# Design review of a minibinder against a MIP18 family-like protein

The target is a MIP18 family-like domain-containing protein from Spirochaetaceae.

Target sequence: MSSHDDARGKKPPVSREVVYEALSNVYDPELGLPITDLGMVYRVDVFPDRIELDFTLTYPGCPLGEVIEKAIRAEVGKVAHTDNLVVSLVWDPPWTPDFMSEAARFSLGYPI

Starting binder: PAKELPEKLWEPFRKLIEEEIEEAKKEGYVIKRIPLWRIEKDGKIYYWFMFIIYKPDENGEPIGLPEPATYVISEEELKKLQ

The two are predicted to dock like this:
Amino acid sequence: MSSHDDARGKKPPVSREVVYEALSNVYDPELGLPITDLGMVYRVDVFPDRIELDFTLTYPGCPLGEVIEKAIRAEVGKVAHTDNLVVSLVWDPPWTPDFMSEAARFSLGYPI
Amino acid sequence: PAKELPEKLWEPFRKLIEEEIEEAKKEGYVIKRIPLWRIEKDGKIYYWFMFIIYKPDENGEPIGLPEPATYVISEEELKKLQ
Repeated sequence: MSSHDDARGKKPPVSREVVYEALSNVYDPELGLPITDLGMVYRVDVFPDRIELDFTLTYPGCPLGEVIEKAIRAEVGKVAHTDNLVVSLVWDPPWTPDFMSEAARFSLGYPI
Repeated sequence: PAKELPEKLWEPFRKLIEEEIEEAKKEGYVIKRIPLWRIEKDGKIYYWFMFIIYKPDENGEPIGLPEPATYVISEEELKKLQ
């Protein structure tokens, strides 16, 4: 047993897939769909000491940035092995409905 | 691919659903429009847009969950209405 089993700095980072699954529990409260299905998650990078995440909103005047960021931190925090979550609201590229999954497109009547 | 259209092009599409908009307003709903999109797919052009519909509380916040109402019309169908 090494001293590294005291859990400090020795846990492997969670996988990107685990983080993305956690993000699927975060909903856009206006559209009622997961932000993952809406194509609002632009980047998830997992490092030994932090998780970096870029997300966007579906239109520039949307007031939901703080609500969604708070939900992201809550859900990712449940699975992360680190407290260092760098969550950024970004606007480039501008969101387009072409970023949506087929499930989200179907739900919102977007031509499939 | 989808391309956002300027808000000034909204009014003809609003007329297509005018009765639904007015009925919702009479029942006390707030109607929030999300941008109009022009979608080119398989050589056809569609216009897709949506509204967020909710009842406000005293502070203007939604009571319950807002609902999206979405609409699509092909360019071919739109021309037939003119």

All structures and binding outcomes here are computed predictions, and experiments might show something different.

## Trp48Thr

The binder's Trp48, on strand 4, lies against target Pro97, Met100, Leu108 and Tyr110 and hydrogen-bonds to the Leu108 backbone. With threonine here, the design ranks far worse than the starting baseline. It has no reliable placement on the target, probably because threonine cannot span the surface the indole ring covers.

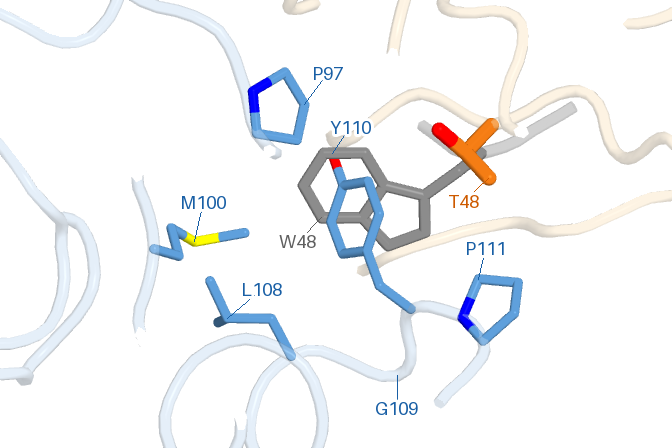
Trp48Thr, with the old side chain gray, the new one orange, and target Pro97, Met100, Leu108, Gly109, Tyr110 and Pro111 blue. Each close-up shows one of several predicted models, with close polar atoms joined by dashes; the text counts only contacts that most of the models share.

## Trp48Tyr, Ile52Asn and Pro66Tyr

Tyrosine replaces both Trp48 and loop residue Pro66, which grazes target Pro29 and Glu30. Ile52, on strand 4 against target Glu30, becomes asparagine. Predicted binding is much weaker, and the pose is uncertain. A smaller aromatic ring may not substitute for tryptophan, though any of these changes could be responsible.

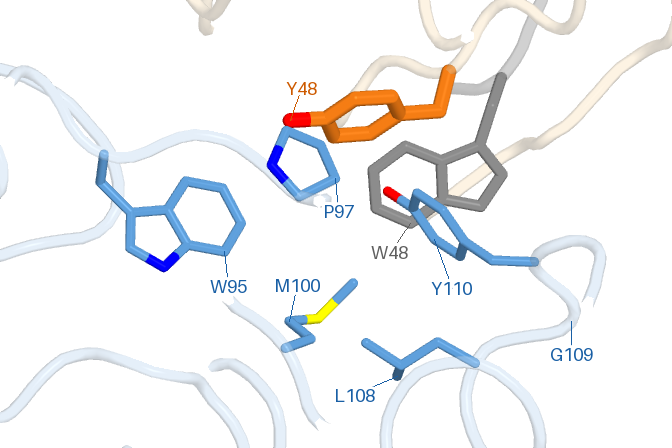
Trp48Tyr among target Trp95, Pro97, Met100, Leu108 and Tyr110.

## Glu67Arg, Pro68Asp and Val72Phe

These changes lie along strand 5, where Glu67 brushes target Glu30, Pro68 meets target Leu31 and Leu108, and Val72 meets target Pro111. The design ranks far worse, with no dependable binding mode. Placing aspartate's charge between two leucines is a plausible cost, but it is not tested alone.

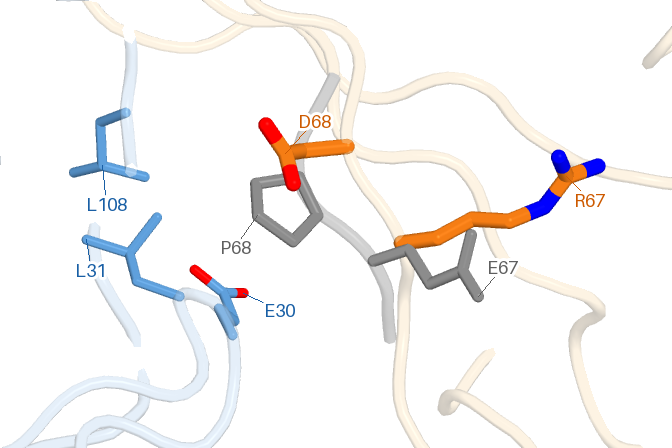
Pro68Asp and Glu67Arg on the baseline pose, with target Glu30, Leu31 and Leu108.

## Ala2Met

Ala2, on strand 1, rests against target Pro97 and makes a backbone hydrogen bond to target Asp98. The methionine design is predicted to bind far worse. Its placement is unresolved; the longer side chain may crowd this close approach.

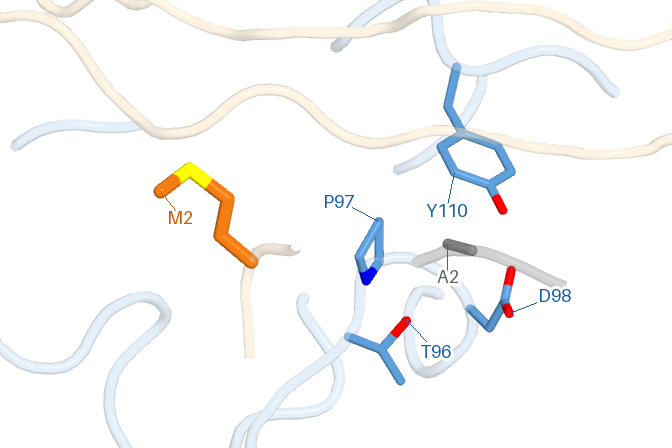
Ala2Met on the baseline pose, beside target Thr96, Pro97, Asp98 and Tyr110.

## Lys41Tyr and Trp48Met

Lys41, on strand 3 against target Pro111 and Ile112, becomes tyrosine, while methionine takes Trp48's place beside target Leu108. This pair ranks far worse and yields no trustworthy pose. Methionine is hydrophobic but lacks tryptophan's flat face and hydrogen-bond donor, which could account for part of the loss.

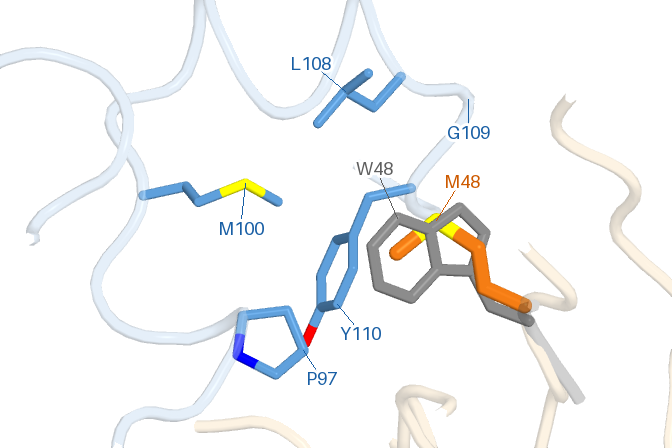
Trp48Met on the baseline pose, with target Pro97, Met100, Leu108 and Tyr110.

## Glu27Lys and Met50Leu

Glu27, on helix 1, has no lasting target contact, while Met50, on strand 4, touches target Leu31. With lysine and leucine respectively, the design ranks better and becomes the baseline.

Leu50 keeps that contact, and Pro66 settles against target Glu30. Meanwhile, Pro35 leaves target Tyr59 and Trp48 leaves target Met100. Leucine is less flexible than methionine and may fit at lower cost, but its effect cannot be separated from the charge reversal.

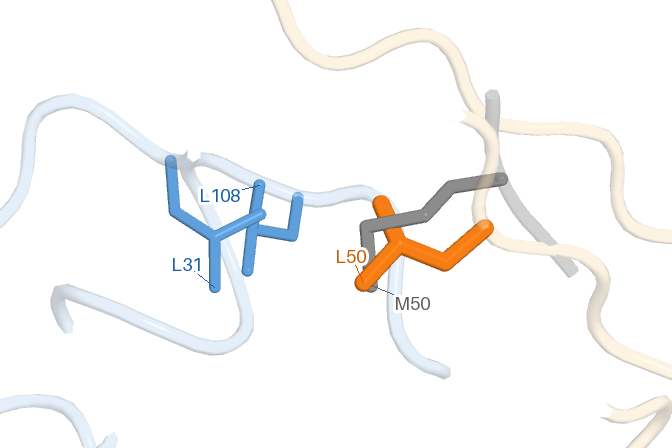
Met50Leu beside target Leu31 and Leu108.

## Lys32Gln, Lys41Ile and Tyr46Val

Lys32, on strand 2, forms a salt bridge with target Glu30 and both touches and hydrogen-bonds to target Tyr59. Lys41 reaches the target's Pro111 and Ile112, and Tyr46, on strand 4, meets that same proline. Replacing all three makes predicted binding much weaker. No clear pose emerges, perhaps because glutamine cannot form the salt bridge and the branched replacements have less reach.

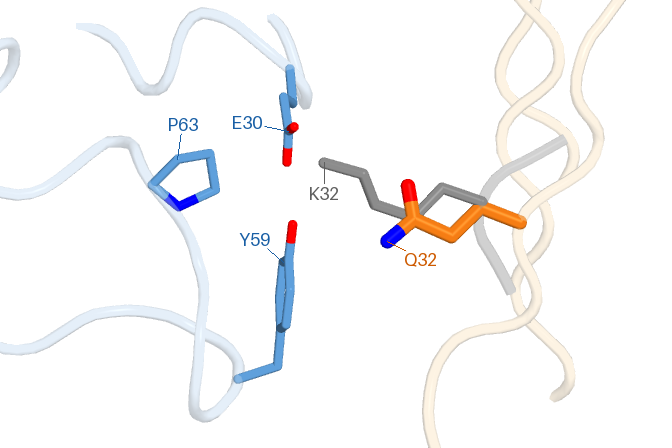
Lys32Gln on the baseline pose, with target Glu30, Tyr59 and Pro63.

## Ala2Tyr and Val72Ser

Tyrosine replaces Ala2 beside target Pro97 and Asp98, and serine replaces Val72 beside target Pro111. The result ranks far worse. Tyr2 has no persistent contact, whereas Ser72 still meets target Pro111, and both Ser72 and Trp48 gain hydrogen bonds to the target's Gly109 backbone. These apparently cannot offset losing the strand 1 attachment.

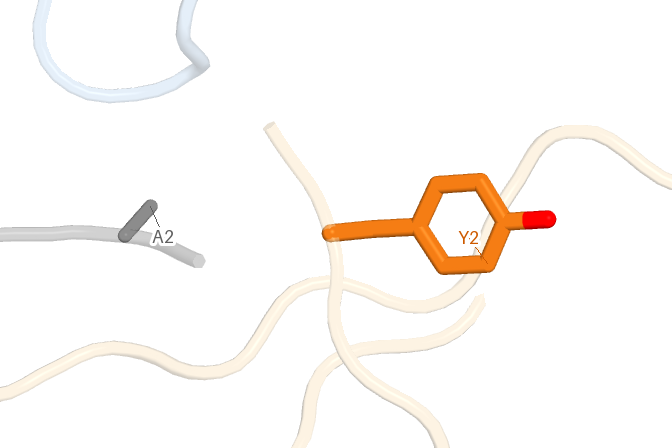
Ala2Tyr, with the old binder laid onto the new pose and no target residue close enough to draw.

## Ala2Ile

Isoleucine alone replaces the alanine next to target Pro97 and Asp98. Predicted binding is far weaker. Position 2 disengages and Ile39 loses target Pro111, although Lys41 gains a hydrogen bond to the target's Ile112 backbone. Together with methionine and tyrosine, this suggests little room for bulk at position 2.

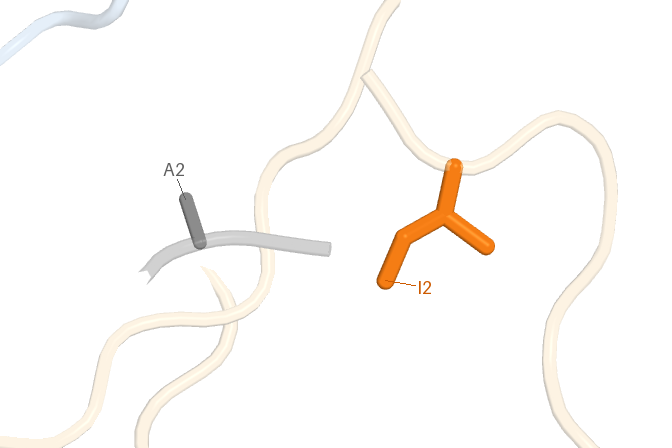
Ala2Ile, with the old binder laid onto the new pose and no target residue within drawing range.

## Pro1Val and Glu67Asp

Pro1, at the start of strand 1, only grazes target Asp98, as Glu67 does target Glu30. With valine and aspartate, the design ranks worse. Neither new residue holds a target contact, but such faint interactions do little to explain the drop.

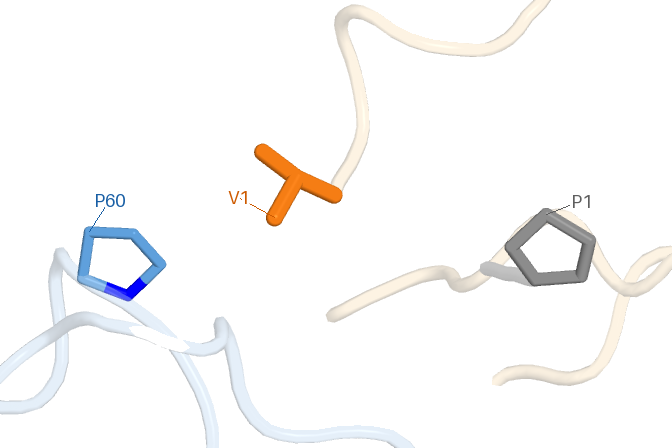
Pro1Val near target Pro60, with the old binder laid onto the new pose.

## Ala2Ser, Ile52Val and Pro68Leu

In the baseline, Ala2 meets target Pro97 and Asp98, Ile52 meets target Glu30 and Leu31, and Pro68 meets target Leu31 and Leu108. The changed design is predicted to bind much worse and cannot be placed reliably. Added polarity at position 2 or altered packing around target Leu31 could each contribute.

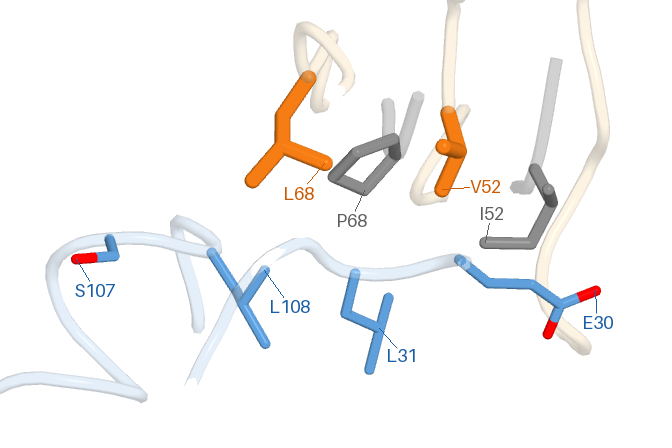
Pro68Leu and Ile52Val with target Glu30, Leu31, Ser107 and Leu108.

## Ile39Phe

Ile39, on strand 3, sits against target Tyr110 and Pro111. Phenylalanine here ranks worse. The ring keeps both partners, but Lys41 loses target Ile112 and Tyr46 loses target Pro111. The larger side chain seems to hold its place at its neighbours' expense.

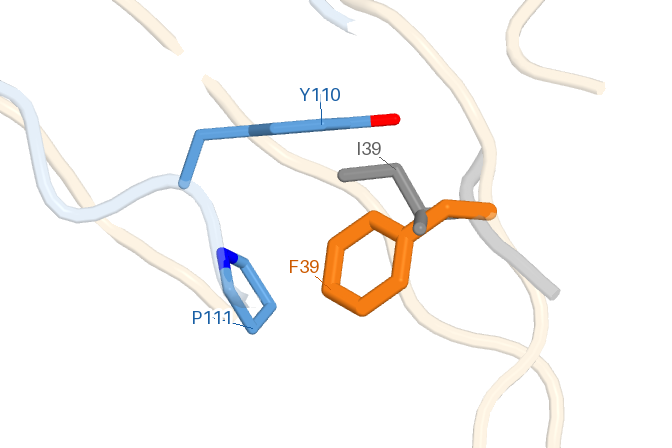
Ile39Phe against target Tyr110 and Pro111.

## Pro1Gly

Glycine replaces the terminal proline that skims target Asp98. Predicted binding is stronger, and this design becomes the baseline. Gly1 makes the same faint contact, so contacts do not explain the gain. A more flexible terminus might help Ala2 settle.

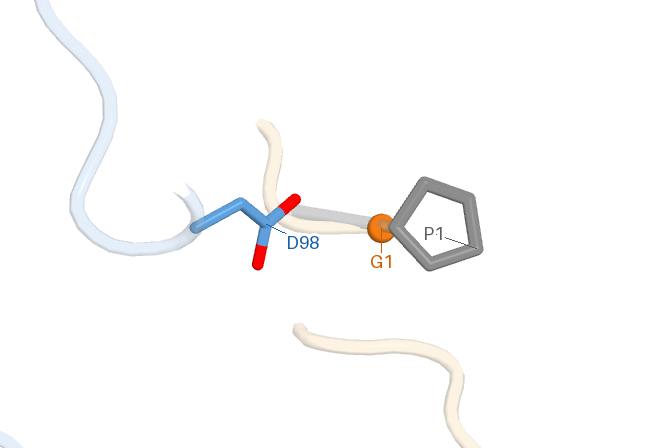
Pro1Gly beside target Asp98.

## Glu7Pro, Lys15Glu and Glu20Lys

Glu7 lies in a loop and Lys15 and Glu20 on helix 1, all without sustained target contact. The design ranks better, so all three changes join the baseline. The new residues also stay off the target. Loop stiffening by proline or a better charge arrangement on the helix might help indirectly.

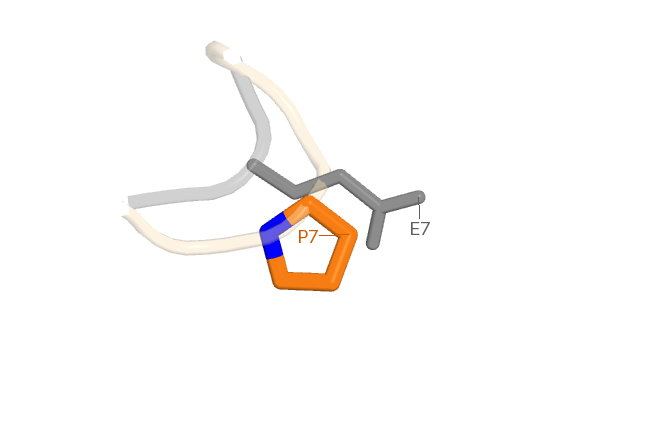
Glu7Pro, with no target residue near enough to show.

## Arg33Leu and Glu67Lys

In this baseline, Arg33 on strand 2 forms a salt bridge with target Glu30 and lies against target Tyr59, hydrogen-bonding to it. Glu67 skims that same glutamate. With leucine and lysine, predicted binding is much weaker.

Leu33 disengages and Lys67 remains marginal, while Lys32, Ile34 and Pro35 pick up contacts with target Tyr59. The lost arginine salt bridge is a likely cause, since Lys67 forms no replacement.

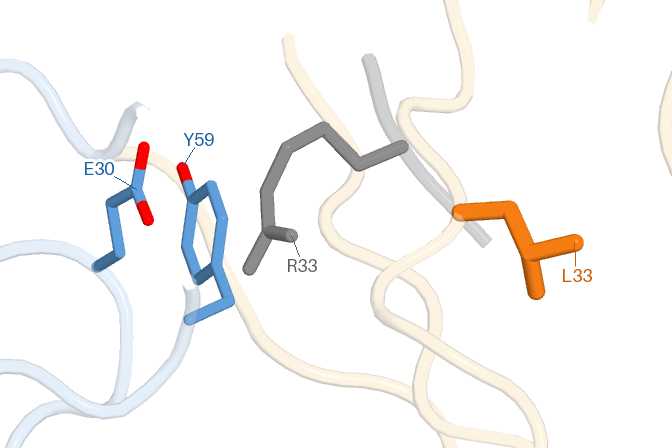
Arg33Leu with target Glu30 and Tyr59.

## Pro68Leu

The only change here is to Pro68, which nestles against target Leu31 and Leu108. Leucine ranks far worse and leaves the pose in doubt. Hydrophobicity alone appears insufficient: proline's compact ring or backbone constraint probably matters, which also fits the earlier aspartate design.

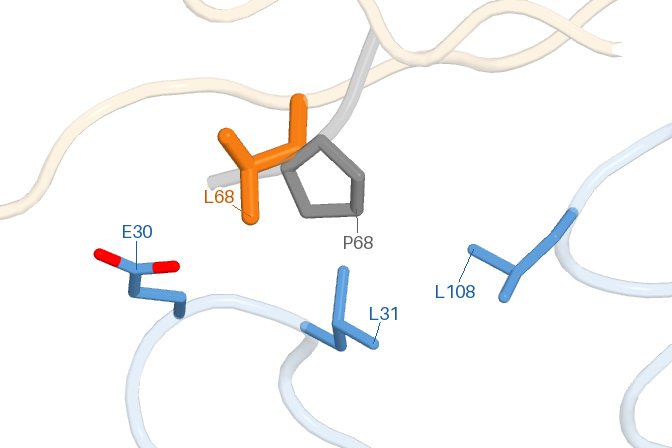
Pro68Leu on the baseline pose, with target Glu30, Leu31 and Leu108.

## Ala2Ile and Leu65Val

Ala2, beside target Pro97 and Asp98, becomes isoleucine, and loop residue Leu65, which brushes target Pro29, becomes valine. The design is predicted to bind worse. Ile2 touches target Asp98 but loses the backbone hydrogen bond and the proline contact, while Val65 has no stable partner. Crowding at position 2 is again plausible.

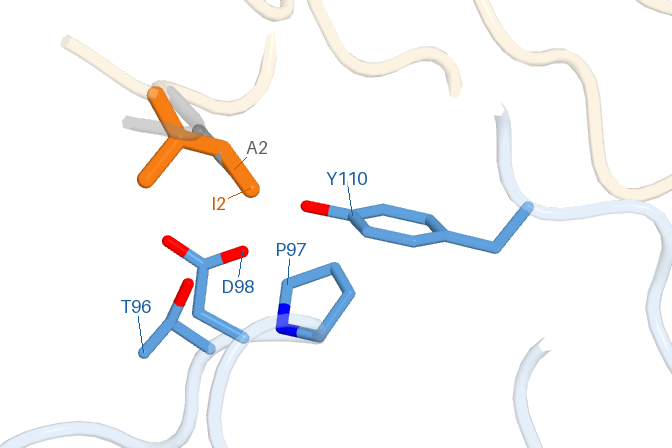
Ala2Ile with target Thr96, Pro97, Asp98 and Tyr110.

## Gly1Glu and Leu50His

Glutamate replaces Gly1 near target Asp98, and histidine replaces Leu50 against target Leu31. This combination ranks far worse.

Glu1 only skims target Asp98 and Tyr110, His50 scarcely reaches target Leu31, and Pro68 loses both target leucines. Lys32, Trp48 and Pro66 gain contacts with target Pro63, Gly109 and Pro29, respectively. Polar histidine probably disrupts the hydrophobic cluster, though repulsion between Glu1 and target Asp98 may contribute.

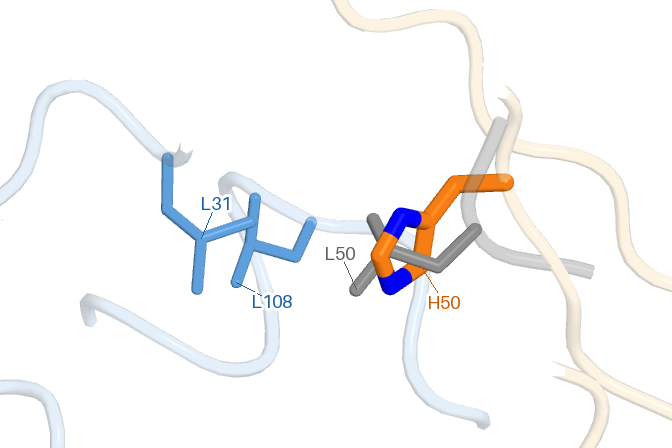
Leu50His beside target Leu31 and Leu108.

## Trp37Leu and Thr70Leu

Trp37, on strand 3, covers target Trp95, Thr96 and Pro97. Thr70, on strand 5, touches target Leu108 and hydrogen-bonds to its backbone. Leucine at both positions makes predicted binding far weaker, with no convincing pose. Losing the broad ring, the hydroxyl or both could explain this.

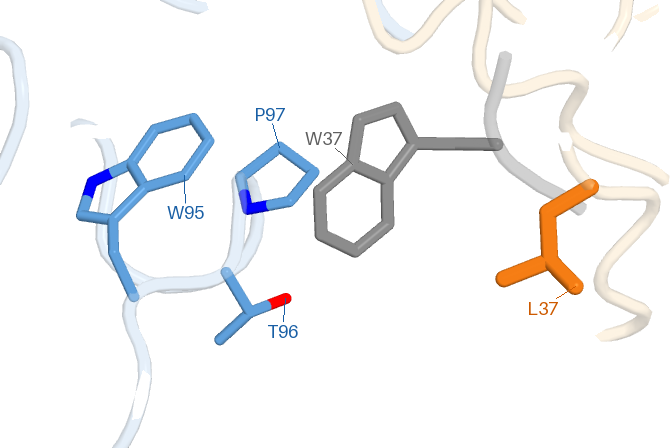
Trp37Leu on the baseline pose, with target Trp95, Thr96 and Pro97.

## The resulting design

The best design carries Pro1Gly, Glu7Pro, Lys15Glu, Glu20Lys, Glu27Lys and Met50Leu. It ranks far better than the start, and its interface is predicted with confidence.

Final binder: GAKELPPKLWEPFRELIEEKIEEAKKKGYVIKRIPLWRIEKDGKIYYWFLFIIYKPDENGEPIGLPEPATYVISEEELKKLQ

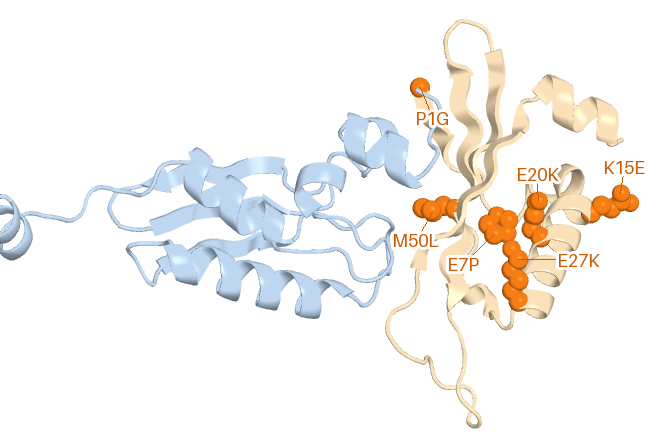
The final complex, with the target pale blue, the binder pale orange and the changed side chains as orange spheres.

## What this target wants from a binder

The predictions favor a sheet with closely fitted, largely hydrophobic side chains. Trp48 is the best-supported anchor, spanning target Pro97, Met100, Leu108 and Tyr110 while donating a hydrogen bond. Trp37's ring and Thr70's hydroxyl also look worth keeping, though they are only changed together. Around target Leu31, the favored residues are leucine at binder position 50 and proline at 68.

At the edges, the predictions favor a small alanine at position 2 and positive Lys32 and Arg33 facing target Glu30, with Ile52 and Pro66 alongside. Binder Ile39, Lys41, Tyr46 and Val72 supply packing surface for the target's tail, from Tyr110 to Ile112.

They disfavor shrinking Trp48, adding bulk at positions 2 or 39, and replacing Pro68. Combined changes also argue against polarity at position 50 and against removing the charge at 32 or 33. Predicted gains come from designs that preserve the anchors and alter the first residue, make a conservative hydrophobic swap or change positions away from the interface.